An acidic helical surface poses an awkward chemical problem: its carboxylates are well served by water, and a binder that covers them must offer something in exchange. The site here mixes such groups with a few basic and hydrophobic side chains. It belongs to the small subunit of exodeoxyribonuclease 7 from Sphingobacterium, and the binder is a nanobody of 118 residues. All structures here are models, and every effect on binding is a prediction drawn from them, not a measurement.

Target sequence: MENKYTYKDAFEELQEIVSAIETGDIPVDELTVKITRASSLLEICKAKLTDSEAEVEKLLQKLEKENPSDPAADTEA

Starting nanobody: QVQLQESGGGLVQAGGSLRLSCAASGTTSSITIMGWYRQAPGKEREFVATIDNFGTIIYADSVKGRFTISRDNAKNTVYLQMNSLKPEDTAVYYCAVSLRGSGLGFYWGQGTQVTVSS

Predicted complex (target, then binder):
Amino acid sequence: MENKYTYKDAFEELQEIVSAIETGDIPVDELTVKITRASSLLEICKAKLTDSEAEVEKLLQKLEKENPSDPAADTEA
Amino acid sequence: QVQLQESGGGLVQAGGSLRLSCAASGTTSSITIMGWYRQAPGKEREFVATIDNFGTIIYADSVKGRFTISRDNAKNTVYLQMNSLKPEDTAVYYCAVSLRGSGLGFYWGQGTQVTVSS
Repeated sequence: MENKYTYKDAFEELQEIVSAIETGDIPVDELTVKITRASSLLEICKAKLTDSEAEVEKLLQKLEKENPSDPAADTEA
Repeated sequence: QVQLQESGGGLVQAGGSLRLSCAASGTTSSITIMGWYRQAPGKEREFVATIDNFGTIIYADSVKGRFTISRDNAKNTVYLQMNSLKPEDTAVYYCAVSLRGSGLGFYWGQGTQVTVSS
């Protein structure tokens, strides 16, 4: 199975479902389906976030090797 | 807007089988959840089964073991194989789909009548 469902896709859908649950906008007969969906989306978000954290750590290590002491380069555009 | 076309309903004797189909068209959005609800006269709408784009399947307890849901993503079509039908399964069966980005609710078909005679 290819990774067709991105973190952005999963997170946006999860936020919509959570919001609808909090406001009571989900009919009772759809609630089990939506809760199950939200649980699956949450697992996808957790998995992709863990991968992103590892990638960020690699990038930070690379930046430290190339520019270990350059705080002045951190200016706003 | 998404359009749903249900088929496969009809009259069948108790113990018989029917296979429902619902084809979704008119959308470029990914279909995340497809499934079936039913409503008998004078009763509230009842959940039957769903299958999502991750392959997660949910059945109502009343149909578990007798009904099988499946989907064909290439055709945007969901199927409900109904075996060992009982008179209590008599209802209008509605196709339900959710689209990516519309997360709050289902789009509904017009329904197909299933009548199970004793």

Residues are numbered sequentially along each chain, not by an antibody scheme. Swaps are always in the nanobody, and each round is compared with the current lead, initially the starting design.

Round 1 tries R100->Y/L104->W in CDR3. R100 forms a salt bridge with target D9 and lies against Y5, while L104 touches target A20. The variant underperforms in silico. Tryptophan reaches further, to target I17, I26 and K34, but tyrosine offers D9 a hydrogen bond in place of the ion pair. The lost charge may cost more than the added bulk earns.

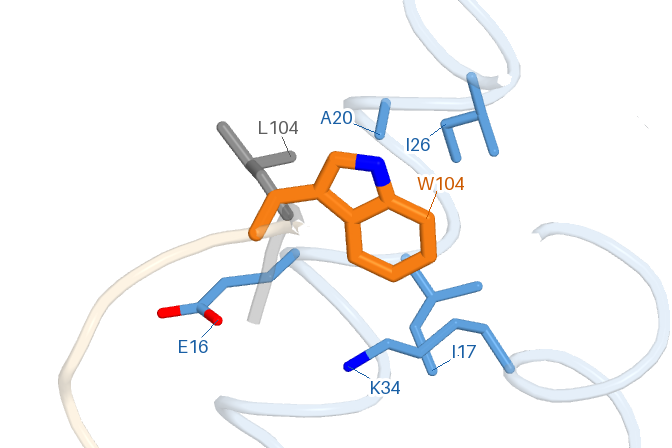
L104->W near target I17, A20, I26 and K34, with the old side chain gray, the new one orange and target residues blue. Dashes in these pictures mark polar contacts in a single prediction; some don't hold up in repeat predictions, and the text doesn't count them.

Round 2 pairs T50->W/R100->N. T50, in CDR2, rests on target V33, and R100 still has its salt bridge to D9. Predicted affinity is lower. Asparagine stays beside target Y5 and D9 without pairing charges. Tryptophan spreads over target V33, T36 and R37, while binder I33 loses V33 and binder Y37 loses its packing with D29, which suggests crowding.

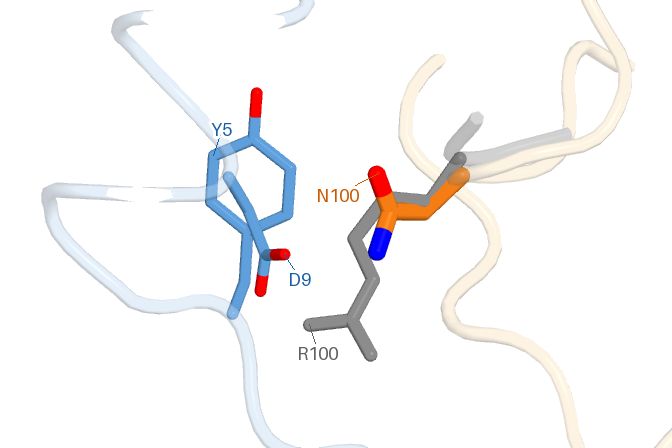
R100->N beside target Y5 and D9.

Round 3 changes CDR2 with F54->L/I58->E. F54 lies among target Y5, R37, S40, L41 and I44, and I58 covers target V33 and T36. This design falls short of the current lead in silico. Leucine no longer reaches S40 or L41, and glutamate gives up V33. Both swaps thin the nonpolar contact, which probably outweighs a new salt bridge from binder R100 to target E12.

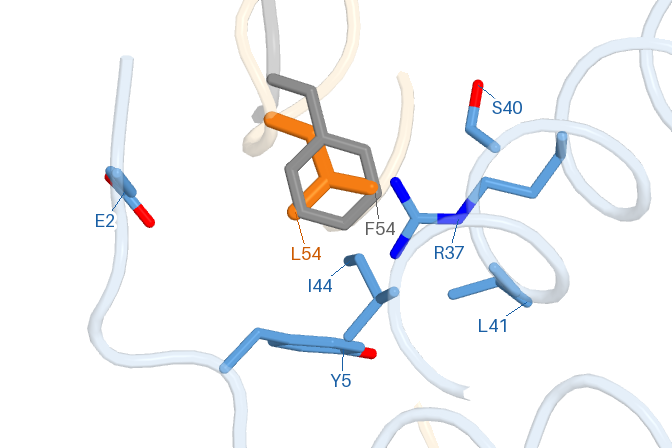
F54->L among target Y5, R37, S40, L41 and I44.

Round 4 brings I33->D/S102->Y. I33, in CDR1, leans on target V33 and R37, whereas S102 in CDR3 has no lasting partner. Predicted affinity is essentially unchanged, and the current lead stays. Aspartate only grazes target V33, K34 and R37, and tyrosine finds nothing to hold. The contacts do not explain why the lost packing costs so little.

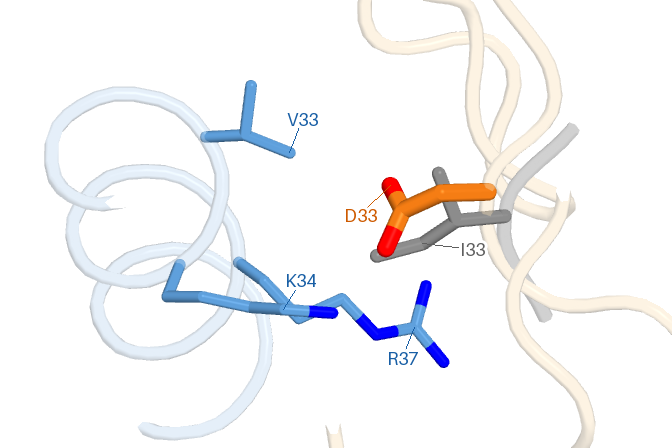
I33->D near target V33, K34 and R37.

Round 5 makes neighboring swaps, G103->R/L104->G. G103 just brushes target E16, and L104 sits against A20. The pair outperforms the starting design in silico and becomes the current lead. Arginine only skims target A20 and D25, but the backbone of G104 now hydrogen-bonds to target K34. The loop also shifts its contacts: R100 trades its salt bridge with target D9 for one with E16, and the G101 backbone bonds to E16 too. Glycine may let the main chain approach more closely, though neither swap is tested alone.

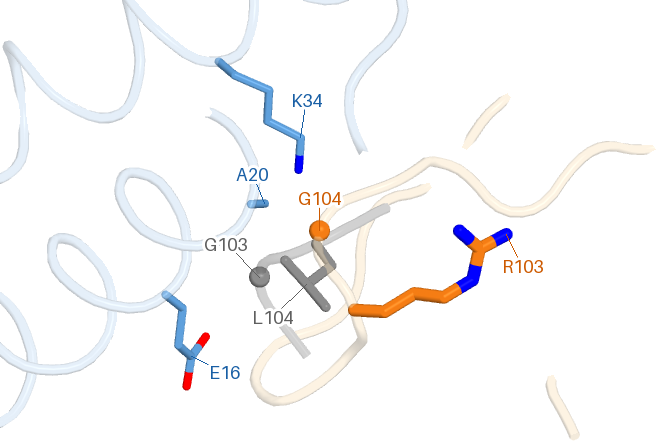
L104->G and G103->R near target E16, A20 and K34.

Round 6 tests T32->I/G101->L. T32, in CDR1, touches target R37, and G101 makes the backbone bond to E16. The result is a lower predicted affinity. Isoleucine keeps the R37 contact and adds none. Leucine lies along target E13 and E16 without the backbone bond, and binder R100 leaves E16 for D9 and Y5. Those lost polar links may matter, but either swap could be responsible.

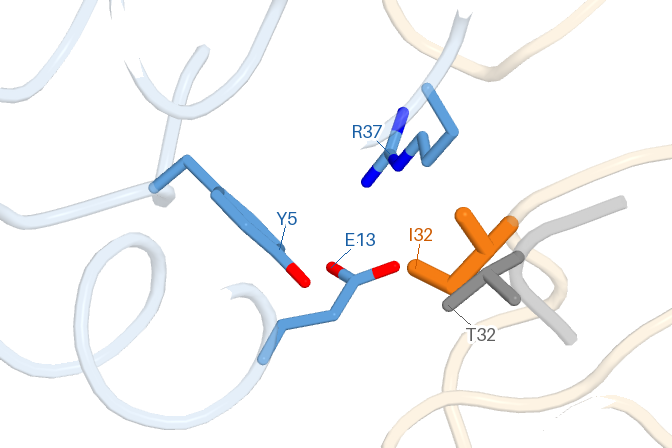
T32->I near target Y5, E13 and R37.

Round 7 replaces a pair of threonines, T32->V/T50->I, which contact target R37 and V33 respectively. The variant underperforms by a wide margin in silico. The new side chains keep the same partners, but binder I58 loses target V33 and F54 loses S40. The threonine hydroxyls or their compact fit may help seat the nanobody, although these small changes hardly account for so large a drop.

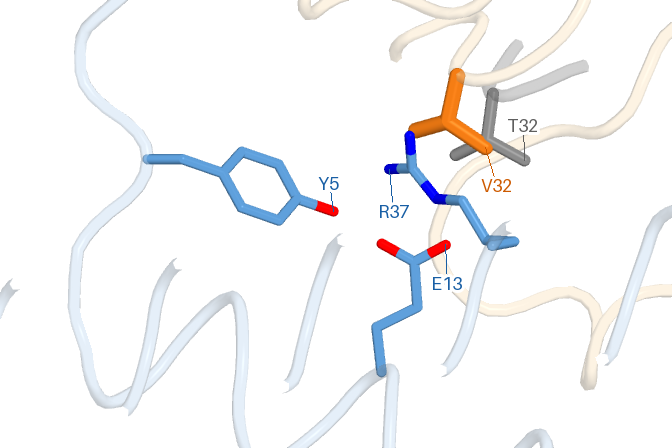
T32->V near target Y5, E13 and R37.

Round 8 combines T50->P/F54->R/G104->S. T50 meets target V33, F54 fills the patch around Y5, L41 and I44, and the G104 backbone bonds to K34. Predicted affinity is far lower. The model finds no dependable way to dock this variant, so new contacts cannot be read. Proline could disturb a strand, and arginine would bring positive charge close to target R37, but both explanations are conjecture.

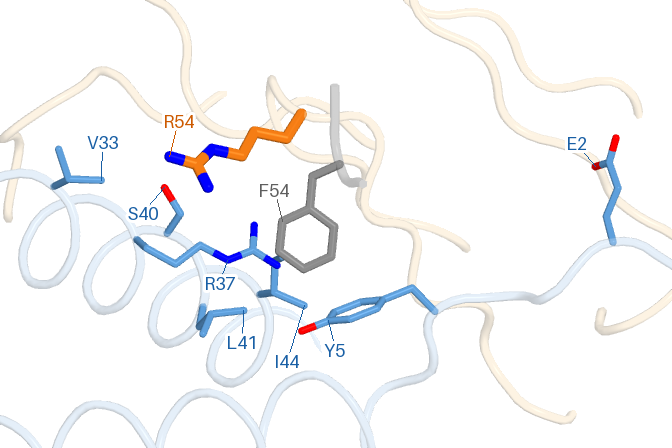
F54->R with target Y5, R37, S40, L41 and I44.

Round 9 applies G101->L/S102->H. G101 bonds through its backbone to target E16, and S102 remains without a steady contact. Predicted affinity is higher, and both swaps enter the current lead. Leucine settles against target E12 and E13, and histidine lightly touches E16. Binder R100 moves its salt bridge from E16 to E13 and bonds to the D9 backbone, while R103 comes to rest on E16. The loop appears to fit the acidic helix better. Since G101->L also featured in round 6, its effect evidently has to be read alongside the accompanying swap.

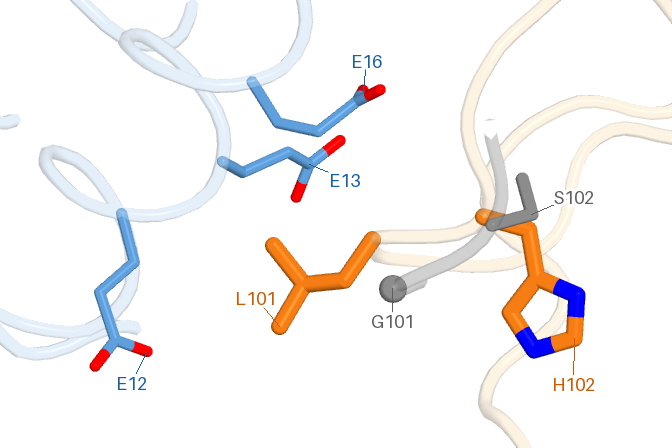
G101->L and S102->H along target E12, E13 and E16.

Round 10 introduces T32->I/S98->T. T32 contacts target R37, and S98 in CDR3 hydrogen-bonds to target K34. In silico, the design underperforms. Isoleucine again gains no partner, and threonine keeps only a faint contact with K34. The missing bond may contribute, but T32->I is common to this setback and round 6, which casts suspicion on it.

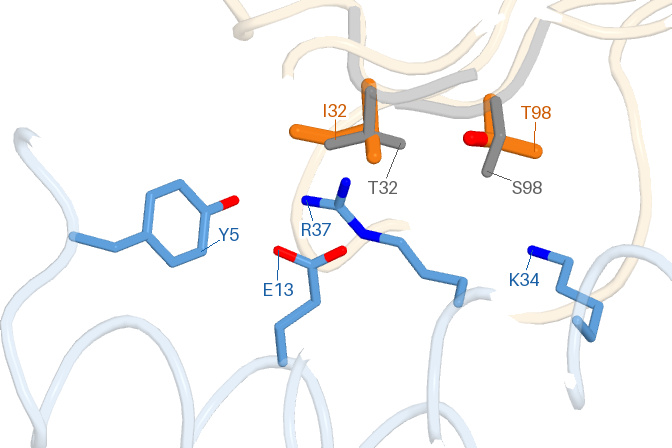
T32->I and S98->T near target K34 and R37.

Round 11 joins S98->T/R103->G/F106->N, all in CDR3. S98 bonds to target K34. R103 by now lies over target E16 and A20, hydrogen-bonds to S19 and T23, and pairs with D25. F106 covers target E30 and V33, with a backbone bond to E30. The combination outperforms the current lead in silico and replaces it.

This time T98 keeps the K34 bond, and N106 hydrogen-bonds to both E30 and K34, as suits an amide that can donate and accept. The backbones of binder L101, H102 and G103 all bond to target E16. Removing the arginine may free the loop to wrap that carboxylate, though credit belongs to the set.

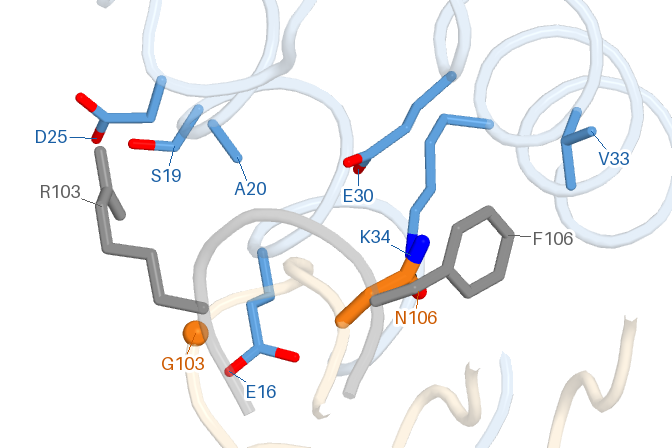
R103->G and F106->N with target E16, S19, D25, E30 and K34.

Round 12 restores earlier residues through L101->G/G104->L/N106->F. L101 touches target E12 and bonds to E16, the G104 backbone links E16 and K34, and N106 bridges E30 and K34. Predicted affinity comes out lower. G101 loses steady contact, L104 touches target E16 and I17 but keeps only the K34 bond, and F106 merely rests on E30. Binder T98 also releases K34. Nonpolar contact seems a poor replacement for this hydrogen-bond network.

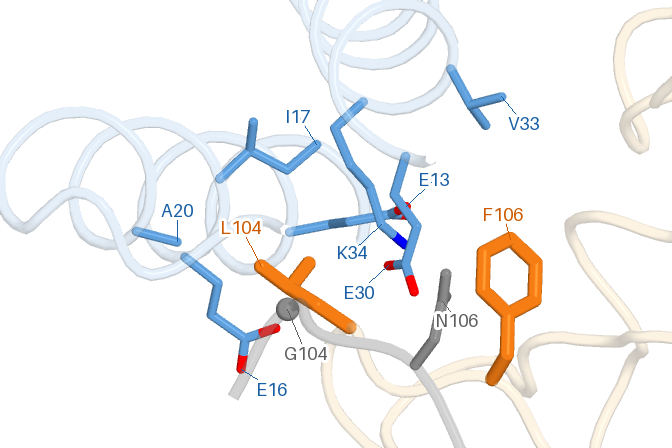
G104->L and N106->F near target E16, I17, E30 and K34.

Round 13 turns to N53->W/G105->E. N53, in CDR2, hydrogen-bonds to target R37, and G105 in CDR3 passes lightly by target I26 and K34. The variant heavily underperforms in silico. Tryptophan abandons R37 for M1 and E2 at the target's N-terminus. Glutamate forms no salt bridge with K34, and binder G104 loses its bond to E16. Polar anchors are thus lost in both loops, a likely cause of the decline.

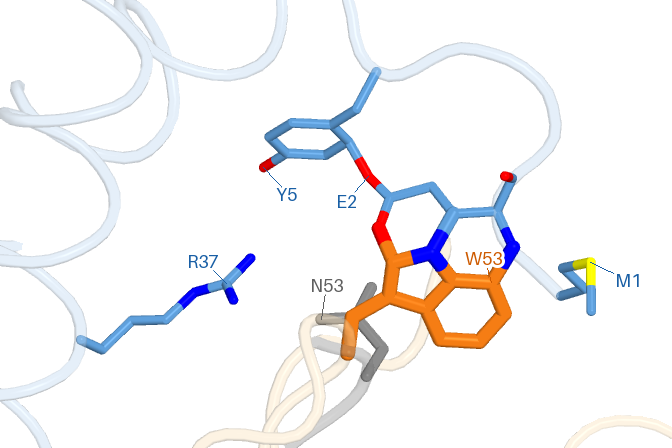
N53->W near target M1, E2, Y5 and R37.

Round 14 examines R100->Y/G104->K/N106->F. R100 now forms salt bridges with target D9, E12 and E13, while G104 and N106 hold their bonds to E16, E30 and K34. Predicted affinity is much lower. Tyrosine hydrogen-bonds to E12 and the D9 backbone but cannot balance their charge. Lysine finds no stable partner, so positive charge alone is apparently not enough on this acidic target. Phenylalanine again exchanges hydrogen bonds for packing, and binder T98 and L101 lose their bonds as well.

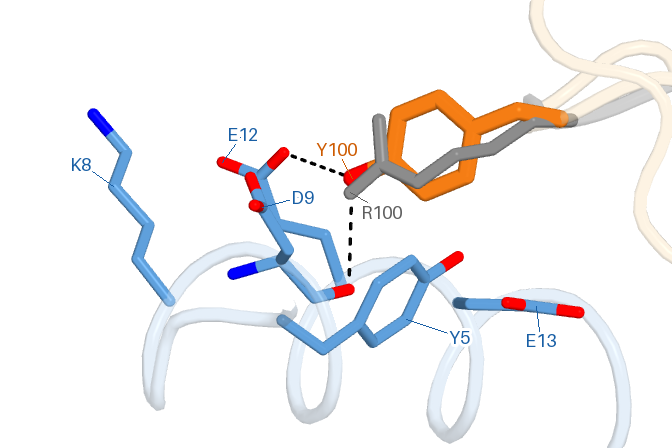
R100->Y beside target Y5, D9, E12 and E13.

Round 15 makes the conservative pair F54->Y/R100->K. F54 spans target E2, Y5, R37, S40, L41 and I44, and R100 engages D9, E12 and E13. The design trails the current lead by a long way in silico. Tyrosine loses E2, S40 and L41, perhaps because its hydroxyl does not fit. Lysine pairs with D9 and E12 but misses E13 and the D9 backbone, plausibly because it lacks arginine's broad array of donors. Binder G104 also lets go of E16.

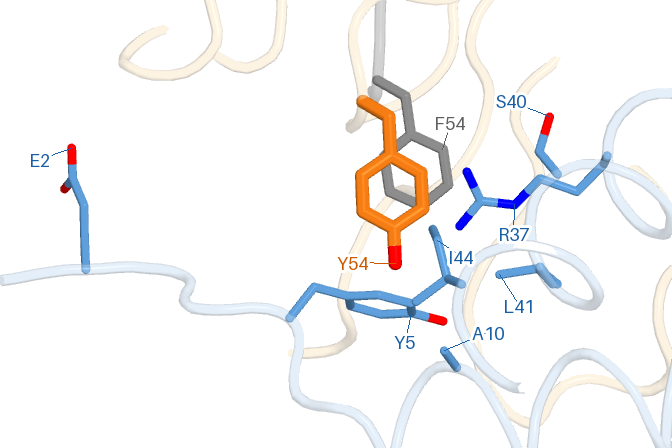
F54->Y among target Y5, R37, S40, L41 and I44.

Round 16 substitutes T32->P/T98->P, where T32 touches target R37 and T98 bonds to K34. Predicted affinity is sharply lower, and no trustworthy bound arrangement emerges. Proline removes both the hydroxyl and the backbone NH while restricting the chain, so it may distort CDR1, CDR3 or both.

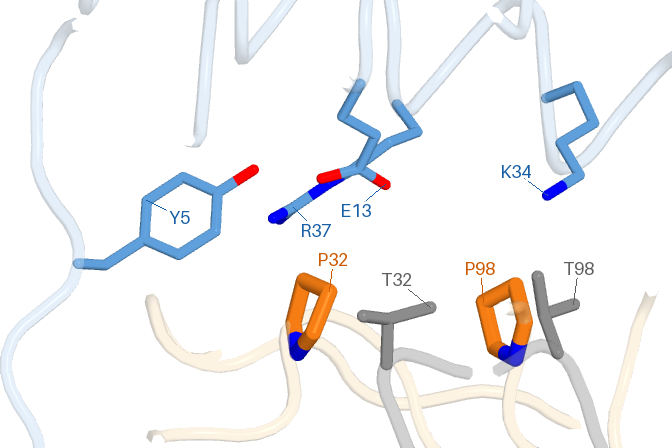
T32->P and T98->P with target K34 and R37.

The best design overall is the lead from round 11, with a confidently modelled interface and a far higher predicted affinity than the start. It carries S98->T/G101->L/S102->H/L104->G/F106->N, and position 103 is back to glycine.

Final nanobody: QVQLQESGGGLVQAGGSLRLSCAASGTTSSITIMGWYRQAPGKEREFVATIDNFGTIIYADSVKGRFTISRDNAKNTVYLQMNSLKPEDTAVYYCAVTLRLHGGGNYWGQGTQVTVSS

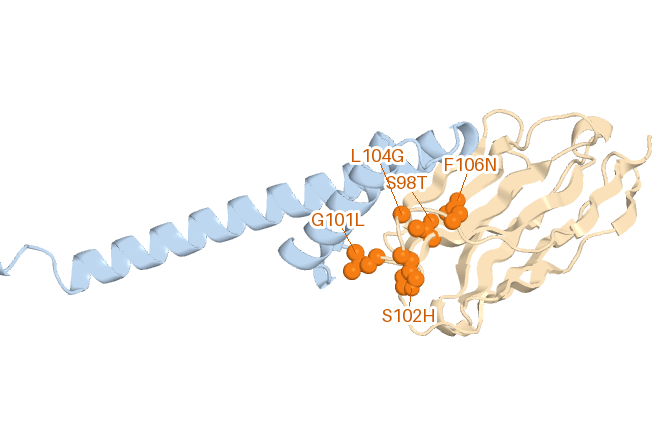
The final complex, with the target pale blue, the nanobody pale orange and side chains that differ from the start as orange spheres.

The predictions favor a binder that matches each part of this surface separately, although swaps made in groups leave individual preferences as inferences. On the nonpolar patches, they favor phenylalanine at binder position 54 against target Y5, L41 and I44, with compact T50 and hydrophobic I58 beside target V33. Around target R37, the favored design keeps binder T32, the D52 salt bridge and the N53 hydrogen bond. Framework R45 pairs with target D29 and E30, though it and D52 are never varied.

In CDR3, the predictions favor arginine at 100 for target D9, E12 and E13, followed by leucine, histidine and glycines at 103 and 104, whose backbones gather around target E16. A small hydroxyl side chain at 98 and an amide at 106 suit target K34 and E30. The changes to avoid, on this computed evidence, are replacing R100 or F54 even with close relatives, adding bulk at 50, 53 or 104, making 32 more hydrophobic, putting an acid at 58 or 105, and introducing proline at 32, 50 or 98.